Student: This site on a bacterial ferredoxin sets acidic side chains beside nonpolar isoleucine, proline and cysteines. How does an antibody Fv cover the greasy parts while accommodating charges that prefer water?

The target is: MNNQKPSEPDVELADCIECGVCADLCPDVFEMTDAGYVRVIPQPVYPKDCVDEAIKHCPADCIRWNPQAPAGDES

The starting Fv is: VH: QVQLVESGGGVVQPGRSLRLSCAASGFTFSSYSMHWVRQTPDRGLEWVAIIYKTQDKKFYADSVKGRFTISRDNYKNTLYLQMNSLRAEDTAVYFCARLVVKPRGGGGEDYWGQGTLVTVSS VL: DIQMTQSPSTLSASVGDRVTITCRASQSVYNVVAWYQQKPGKAPKLLIYKASNLETGVPSRFSGSGSGTEFTLTISGLQPDDFVTYYCLQQLGPYTFGQGTKVEIK

Folding the sequences together gives this model.
Amino acid sequence: MNNQKPSEPDVELADCIECGVCADLCPDVFEMTDAGYVRVIPQPVYPKDCVDEAIKHCPADCIRWNPQAPAGDES
Amino acid sequence: QVQLVESGGGVVQPGRSLRLSCAASGFTFSSYSMHWVRQTPDRGLEWVAIIYKTQDKKFYADSVKGRFTISRDNYKNTLYLQMNSLRAEDTAVYFCARLVVKPRGGGGEDYWGQGTLVTVSS
Amino acid sequence: DIQMTQSPSTLSASVGDRVTITCRASQSVYNVVAWYQQKPGKAPKLLIYKASNLETGVPSRFSGSGSGTEFTLTISGLQPDDFVTYYCLQQLGPYTFGQGTKVEIK
């Protein structure tokens, strides 16, 4: 845990429909900005269960986990 | 020009299987979620299934869950519906559709195929 | 599955009338609702997306409103081509159509 870069969610804003579903399902991670688009709130560790629910129920299919890169692997 | 062309419909007995195909052209197929929708004169439009652009995400109507499987081949630009354990109530015209959920700046358009008839009859 | 209860099933009206079609969702679908028009023998045509946004090329006599569980399609000043069938669709996944509303000449 301590030596591994955590996965983080990513939102493709060009596809976002600004419905607010993800912010309702996972408010510690997703928020609706004043401009109406979705922002990922930086977290030291992202809660997997609510992020997975937000991904599952995103109507625009615009949220994913970023690929995790192992710490110290430069190849 | 966007085209969606369904095939594989026909007459089958209850309990049998059928596989529908939808050939897509005129757009970047892998960038869109794709749907199956069916219609009868008495029940109107009934949504059947979606496969999202990431192929890991799918939903099914409760009426077909466990019996139908949606899939896609992005190399062949083809959408599929495998229909198992067919019932009389599955009789309908089946449409392949690209139904878009539009972002704030607009987006693509909806497109529908011509439909293929599936008749489930003894 | 989320139920979409569309009413009325049939609506009789005259050219020039203002009519309203309603869909009620069994649970919140936020604003993720579309309205479709279908002429006989044709594929459905998108009219309204995201509850209230008019699709490109659709006449301004069509409008949509609502959020959460109740949604309306309003046609202001019915034209001869409008006497066809309309469906709501919730797009939260799994998707659900309403039962449809046939608009008929009185």
């Amino acid at each position: 845990m301590n030596n591994q870069k955590p996965s983080e969610p990513d939102v493709e804003l060009a596809d976002c429909i600004e419905c607010g579903v993800c912010a309702d399902l996972c408010p510690d991670v997703f928020e609706m900005t004043d401009a109406g688009y979705v922002r990922v709130i930086p977290q030291p560790v992202y809660p997997k269960d609510c992020v997975d629910e937000a991904i599952k129920h995103c109507p625009a299919d615009c949220i994913r986990w970023n690929p995790q890169a192992p710490a110290g692997d430069e190849s | 020009q966007v085209q969606l062309v369904e095939s594989g419909g026909g007459v089958v007995q209850p309990g049998r299987s059928l596989r529908l195909s939808c050939a897509a052209s005129g757009f970047t197929f892998s960038s869109y979620s794709m749907h199956w929708v069916r219609q009868t004169p008495d029940r109107g439009l009934e949504w059947v299934a979606i496969i999202y652009k990431t192929q890991d995400k799918k939903f099914y109507a409760d009426s077909v869950k466990g019996r139908f499987t949606i899939s896609r081949d992005n190399y062949k630009n083809t959408l599929y519906l495998q229909m198992n354990s067919l019932r009389a109530e599955d009789t309908a015209v089946y449409f392949c559709a690209r139904l878009v959920v539009k972002p704030r700046g607009g987006g693509g358009e909806d497109y529908w195929g011509q439909g293929t008839l599936v008749t489930v009859s003894s | 599955d989320i139920q979409m209860t569309q009413s009325p099933s049939t609506l009789s009206a005259s050219v020039g009338d203002r009519v309203t079609i309603t869909c009620r969702a069994s649970q919140s679908v936020y604003n993720v609702v579309a309205w479709y028009q279908q002429k006989p023998g044709k594929a459905p045509k998108l009219l309204i997306y995201k509850a209230s946004n008019l699709e490109t090329g659709v006449p301004s006599r069509f409008s949509g409103s609502g959020s959460g569980t109740e949604f309306t399609l309003t046609i202001s000043g019915l034209q001869p081509d409008d006497f066809v069938t309309y469906y709501c669709l919730q797009q939260l996944g799994p998707y659900t159509f309403g039962q449809g509303t046939k608009v008929e000449i009185k």

Tutor: We can compare substitutions against the reference, the best design so far. All structures and binding effects here are computed, not measured. HC and LC mark the binder's heavy and light chains, each numbered sequentially.

Student: LC Asn31 grazes target Cys19. Suppose someone changes it to Met. Is that an upgrade?

Tutor: Yes, a predicted upgrade, and the new reference. Met packs against Cys19, probably suiting the cysteine better than a polar amide does, although HC Arg104 loses its packing on target Glu18.

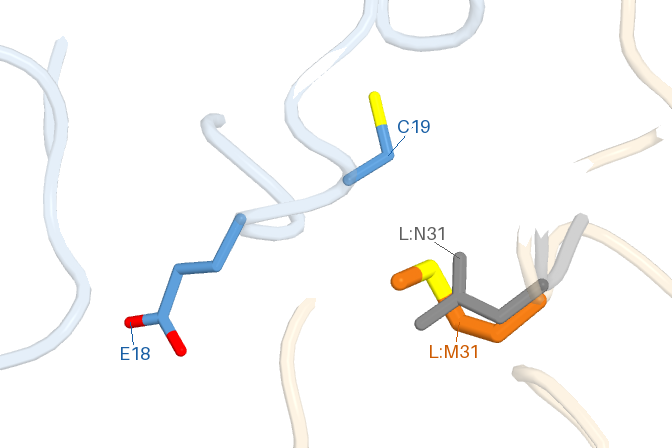
LC Asn31 to Met by target Glu18 and Cys19, with the old side chain gray, the new orange and the target blue. The close-ups each come from a single predicted structure, whose polar contacts are dashed; some don't hold up in repeat predictions, and the text doesn't count them.

Student: HC Tyr52 rests on target Asp61, which HC Thr54 brushes. Should I expect Tyr52 to Arg with Thr54 to His to change binding?

Tutor: Expect a change for the worse. Arg forms a salt bridge with Asp61 and hydrogen-bonds to the target backbone at Ile55, Lys56 and Cys58, while His meets target Asp61 and Arg64. But HC Lys57 loses backbone bonds there, so Arg may merely displace a neighbor.

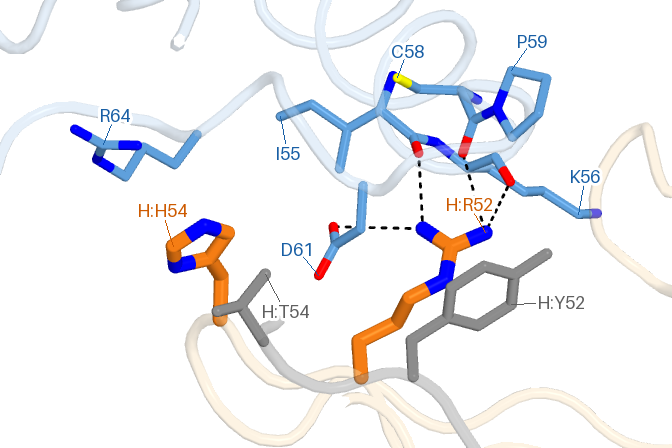
HC Tyr52 to Arg and Thr54 to His, by target Lys56, Asp61 and Arg64.

Student: HC Val101 contacts target Ile17 and Pro59, and LC Gly93 skims target His57. Does Val101 to Pro with Gly93 to Ala reduce binding?

Tutor: No, predicted binding holds, and the reference stays. Pro keeps Ile17 but loses Pro59, perhaps offset by HC Arg104 engaging target Glu18 and Ala35.

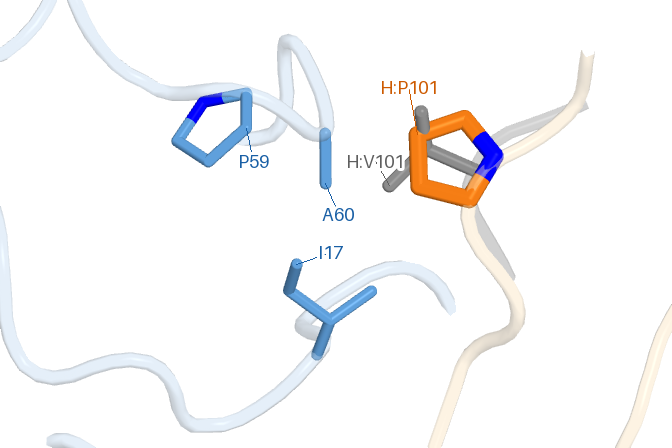
HC Val101 to Pro, by target Ile17, Pro59 and Ala60.

Student: LC Lys50 lies against target Ile17 and bonds to its backbone. Could Lys50 to Val, with HC Tyr52 to Arg beside target Asp61, boost affinity?

Tutor: Yes, a boost is predicted, and both carry forward. Arg makes the same contacts as before. Val loses the hydrogen bond but keeps the packing, plausibly a better nonpolar match for Ile17, though this round doesn't isolate it.

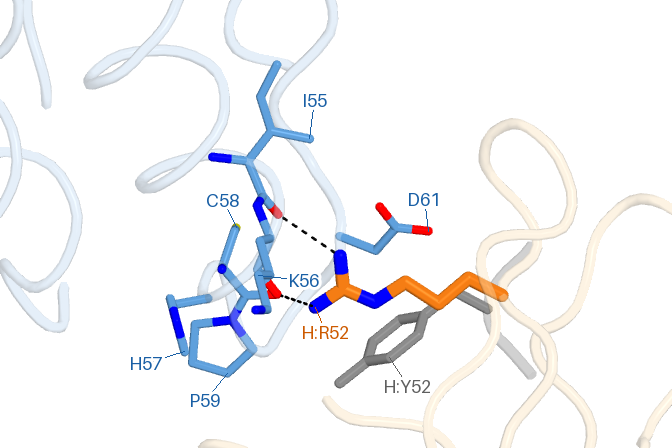
HC Tyr52 to Arg, by target Ile55, Lys56, Cys58 and Asp61.

Student: LC Met31 and Val50 cover target Cys19 and Ile17. Claim: reverting Met31 to Asn and Val50 to Lys makes a better binder. Agree?

Tutor: Disagree; modelled binding is far worse. Lys regains its backbone bond, but Asn hardly reaches Cys19, and HC Pro103 leaves Ile17. Nonpolar coverage here seems worth more than that bond.

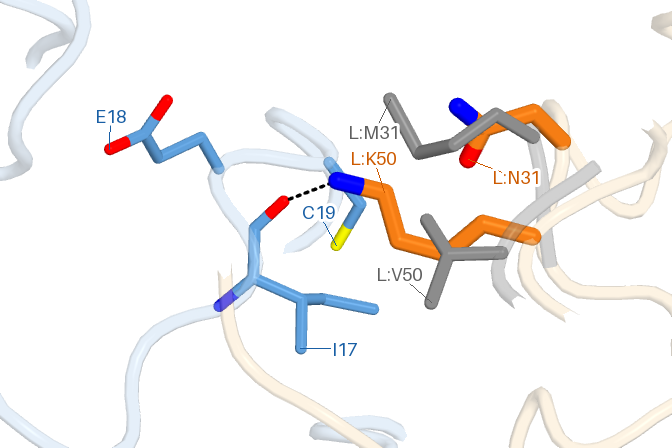
LC Met31 to Asn and Val50 to Lys, by target Ile17, Glu18 and Cys19.

Student: HC Arg52 holds target Asp61 and nearby backbone, while LC Val32 touches target Ile17 and Pro59. Would Arg52 to Ala with Val32 to Asn be preferred?

Tutor: No, the reference is predicted to bind far better. The variant has no reliable placement, so its contacts are unknown. Shrinking one side chain and making the other polar could each hurt.

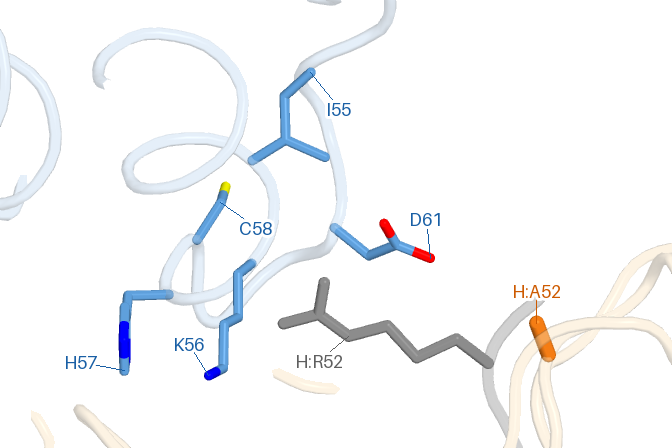
HC Arg52 to Ala, overlaid on the earlier design's pose, by target Lys56 and Asp61.

Student: HC Pro103 sits on target Asp15 and Ile17, and LC Val50 on Ile17. Suppose we change Pro103 to Val and Val50 to Ala. An upgrade?

Tutor: No, a large predicted downgrade. The new Val keeps only Ile17, and Ala makes no lasting contact. Ala is probably too short, and proline's rigidity may also be missed.

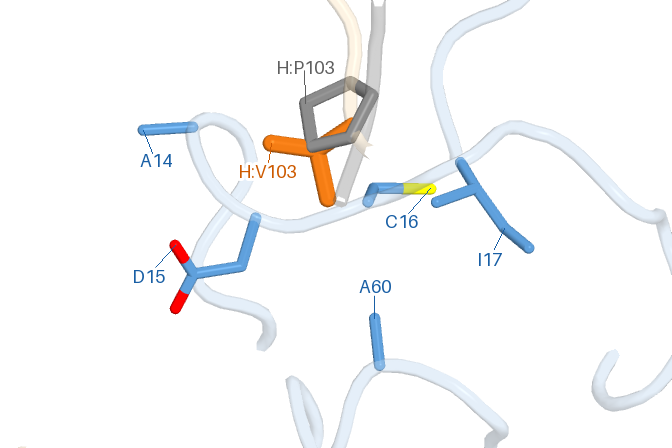
HC Pro103 to Val, by target Asp15 and Ile17.

Student: Neither HC Ser31 nor LC Gly93 consistently touches the target now. Should Ser31 to Asp with Gly93 to Thr leave binding intact?

Tutor: Intact, by prediction, and neither is kept. Asp stays out of contact. The Thr backbone bonds to target His57 and LC Leu92 meets target Pro59, without evident benefit.

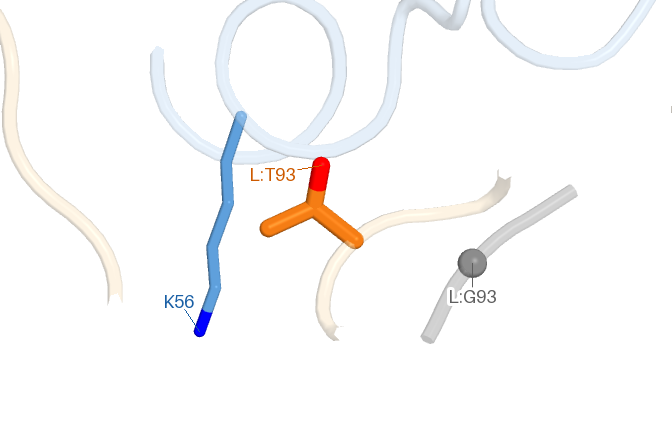
LC Gly93 to Thr, by target Lys56.

Student: HC Arg52 pairs with target Asp61, and HC Thr54 now hydrogen-bonds to it. Does Arg52 to Phe with Thr54 to His reduce binding?

Tutor: No, it increases predicted binding, and both enter the reference. Phe leans on Asp61, His only grazes it, and HC Phe59 gains target His57. Perhaps the lost polar bonds scarcely repaid the cost of shedding water.

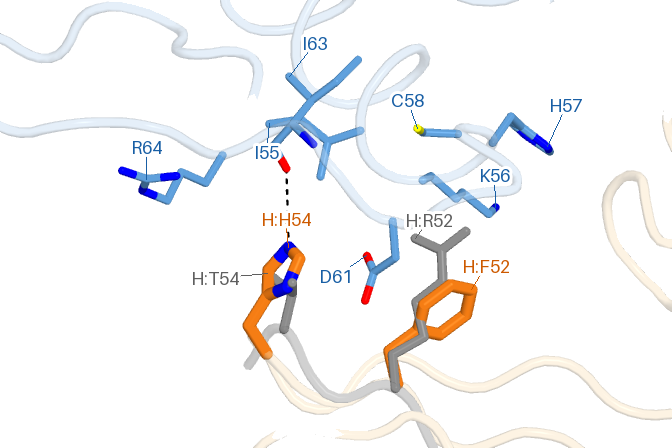
HC Arg52 to Phe and Thr54 to His, by target His57, Asp61 and Arg64.

Student: HC Ser33 has no stable target contact. Could Ser33 to Gln boost affinity?

Tutor: No, computed binding stays level, so Ser remains. Gln just brushes target Asp61, apparently too lightly to matter.

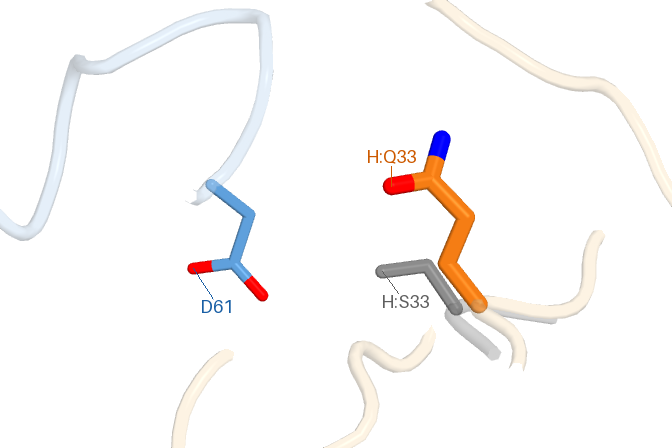
HC Ser33 to Gln, by target Asp61.

Student: HC Phe52 rests on target Asp61. Claim: Phe52 to Arg, together with HC Ser33 to Gln, beats the reference. Agree?

Tutor: Disagree; it is predicted to bind far worse. Arg bonds to the target backbone without a salt bridge to Asp61, and HC Phe59 loses target His57. Since Gln alone is neutral, Arg is the likely cause, at least alongside HC His54.

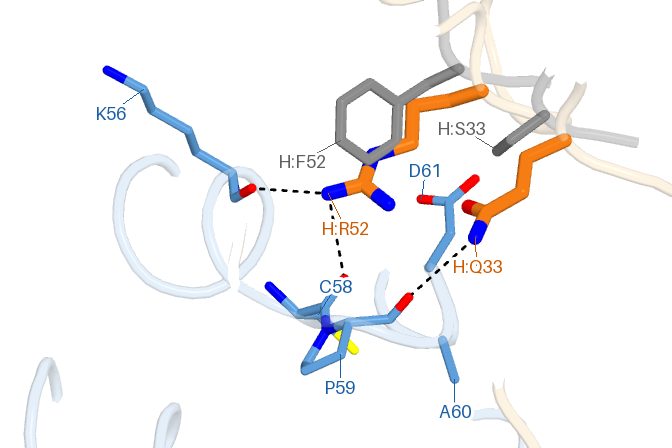
HC Phe52 to Arg and Ser33 to Gln, by target Lys56, Cys58 and Asp61.

Student: HC Gly107 and LC Gly93 lack persistent target contacts. Would Gly107 to Leu with Gly93 to Thr be preferred?

Tutor: No, the predictions prefer the reference. Thr again bonds to target His57, which HC Phe59 loses, and Leu finds no partner. Thr is tolerated in its earlier pairing, so the HC loop may need glycine's flexibility.

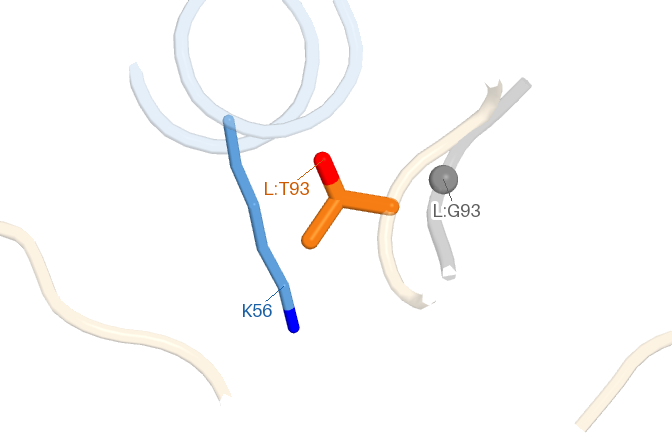
LC Gly93 to Thr, beside target Lys56.

Student: HC Gly105 also stays off the target. Suppose it becomes Asp. An upgrade?

Tutor: No, a predicted wash, so Gly stays. Asp makes no lasting contact either, which may explain why this acidic site tolerates it.

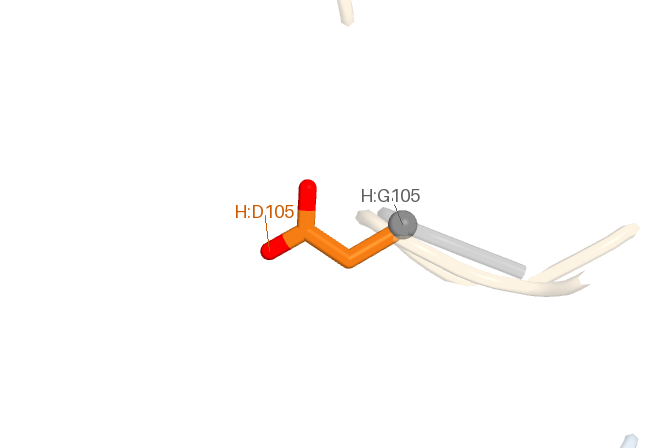
HC Gly105 to Asp, with no target residue close enough to draw.

Student: HC Gln55 skims target Ile55. Should I expect Gln55 to Glu to change binding?

Tutor: Expect it to stay intact, leaving the reference unchanged. Glu loses that faint contact, which presumably contributes little.

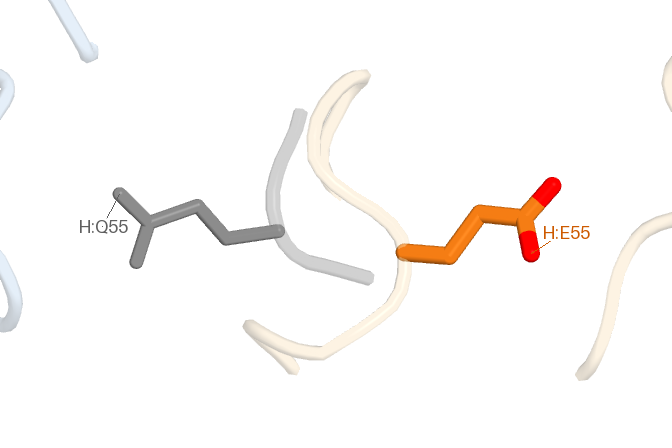
HC Gln55 to Glu, with the old binder overlaid on the new pose and no target residue nearby.

Student: HC Lys53 now only grazes target Asp15 and Asp61. Does Lys53 to Met reduce binding?

Tutor: Yes, predicted binding falls. Met brushes only Asp61, and HC Phe59 loses target His57. A positive charge near these acids may help even without a steady salt bridge.

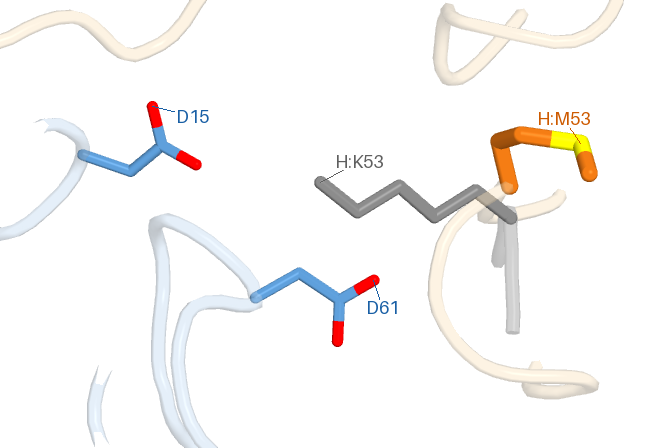
HC Lys53 to Met, by target Asp15 and Asp61.

Student: HC Val101 nestles against target Ile17, Pro59 and Ala60, and HC Lys102 skims Ile17. Could Val101 to Leu with Lys102 to Arg boost affinity?

Tutor: No, it is expected to drop. Leu loses Ala60, Arg still only skims Ile17, and HC Phe59 loses target His57, though HC Lys53 pairs with target Asp15. Leu may fit less snugly, but the substitutions aren't separated.

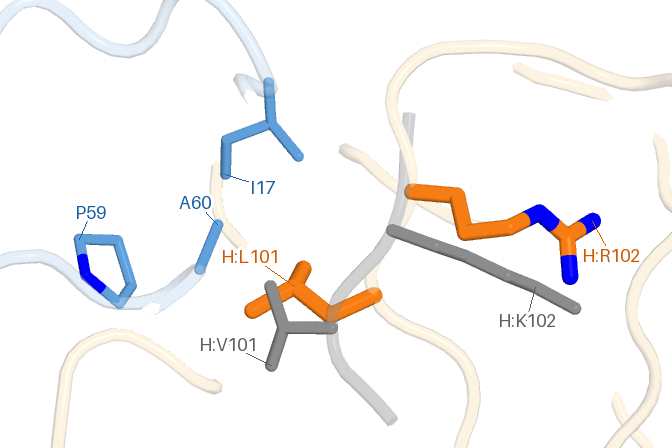
HC Val101 to Leu and Lys102 to Arg, by target Ile17, Pro59 and Ala60.

Student: HC Pro103 contacts target Asp15 and Ile17. LC Tyr30 spans target Cys19, Val21 and Asp24, hydrogen-bonding to Asp24. Claim: Pro103 to Tyr with Tyr30 to Ile binds better. Agree?

Tutor: Disagree; predicted binding is far worse, with no trustworthy structure to explain it. Ile cannot supply that hydrogen bond, and the new Tyr might crowd its loop.

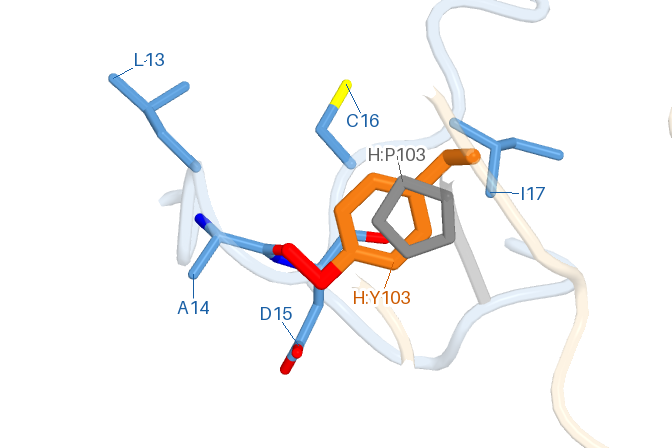
HC Pro103 to Tyr, by target Asp15, Cys16 and Ile17.

Student: Which design is best overall?

Tutor: The one carrying LC Asn31 to Met, LC Lys50 to Val, HC Tyr52 to Phe and HC Thr54 to His. It is predicted to bind far better than the start, with a confidently modelled interface.

Its sequence is: VH: QVQLVESGGGVVQPGRSLRLSCAASGFTFSSYSMHWVRQTPDRGLEWVAIIFKHQDKKFYADSVKGRFTISRDNYKNTLYLQMNSLRAEDTAVYFCARLVVKPRGGGGEDYWGQGTLVTVSS VL: DIQMTQSPSTLSASVGDRVTITCRASQSVYMVVAWYQQKPGKAPKLLIYVASNLETGVPSRFSGSGSGTEFTLTISGLQPDDFVTYYCLQQLGPYTFGQGTKVEIK

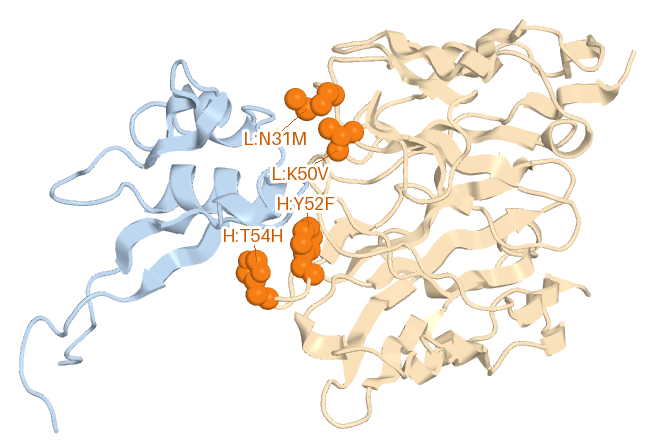
The final complex, with the target pale blue, the binder pale orange and side chains that differ from the start as orange spheres.

Student: So what does this target want?

Tutor: The predictions favor fitted nonpolar side chains around target Ile17, Cys19 and Pro59, supplied by LC Met31, Val32 and Val50 and HC Val101 and Pro103. Aromatics complete the interface: LC Tyr30 bonds to target Asp24, HC Phe52 lies on target Asp61, and HC Phe59 covers target Lys56 and His57. They also favor keeping HC Lys53 positive near the acids.

They disfavor Arg at HC 52 alongside HC His54, despite its extra hydrogen bonds. They also disfavor shrinking or enlarging the residues around target Ile17, or making them polar, although that evidence comes from paired substitutions.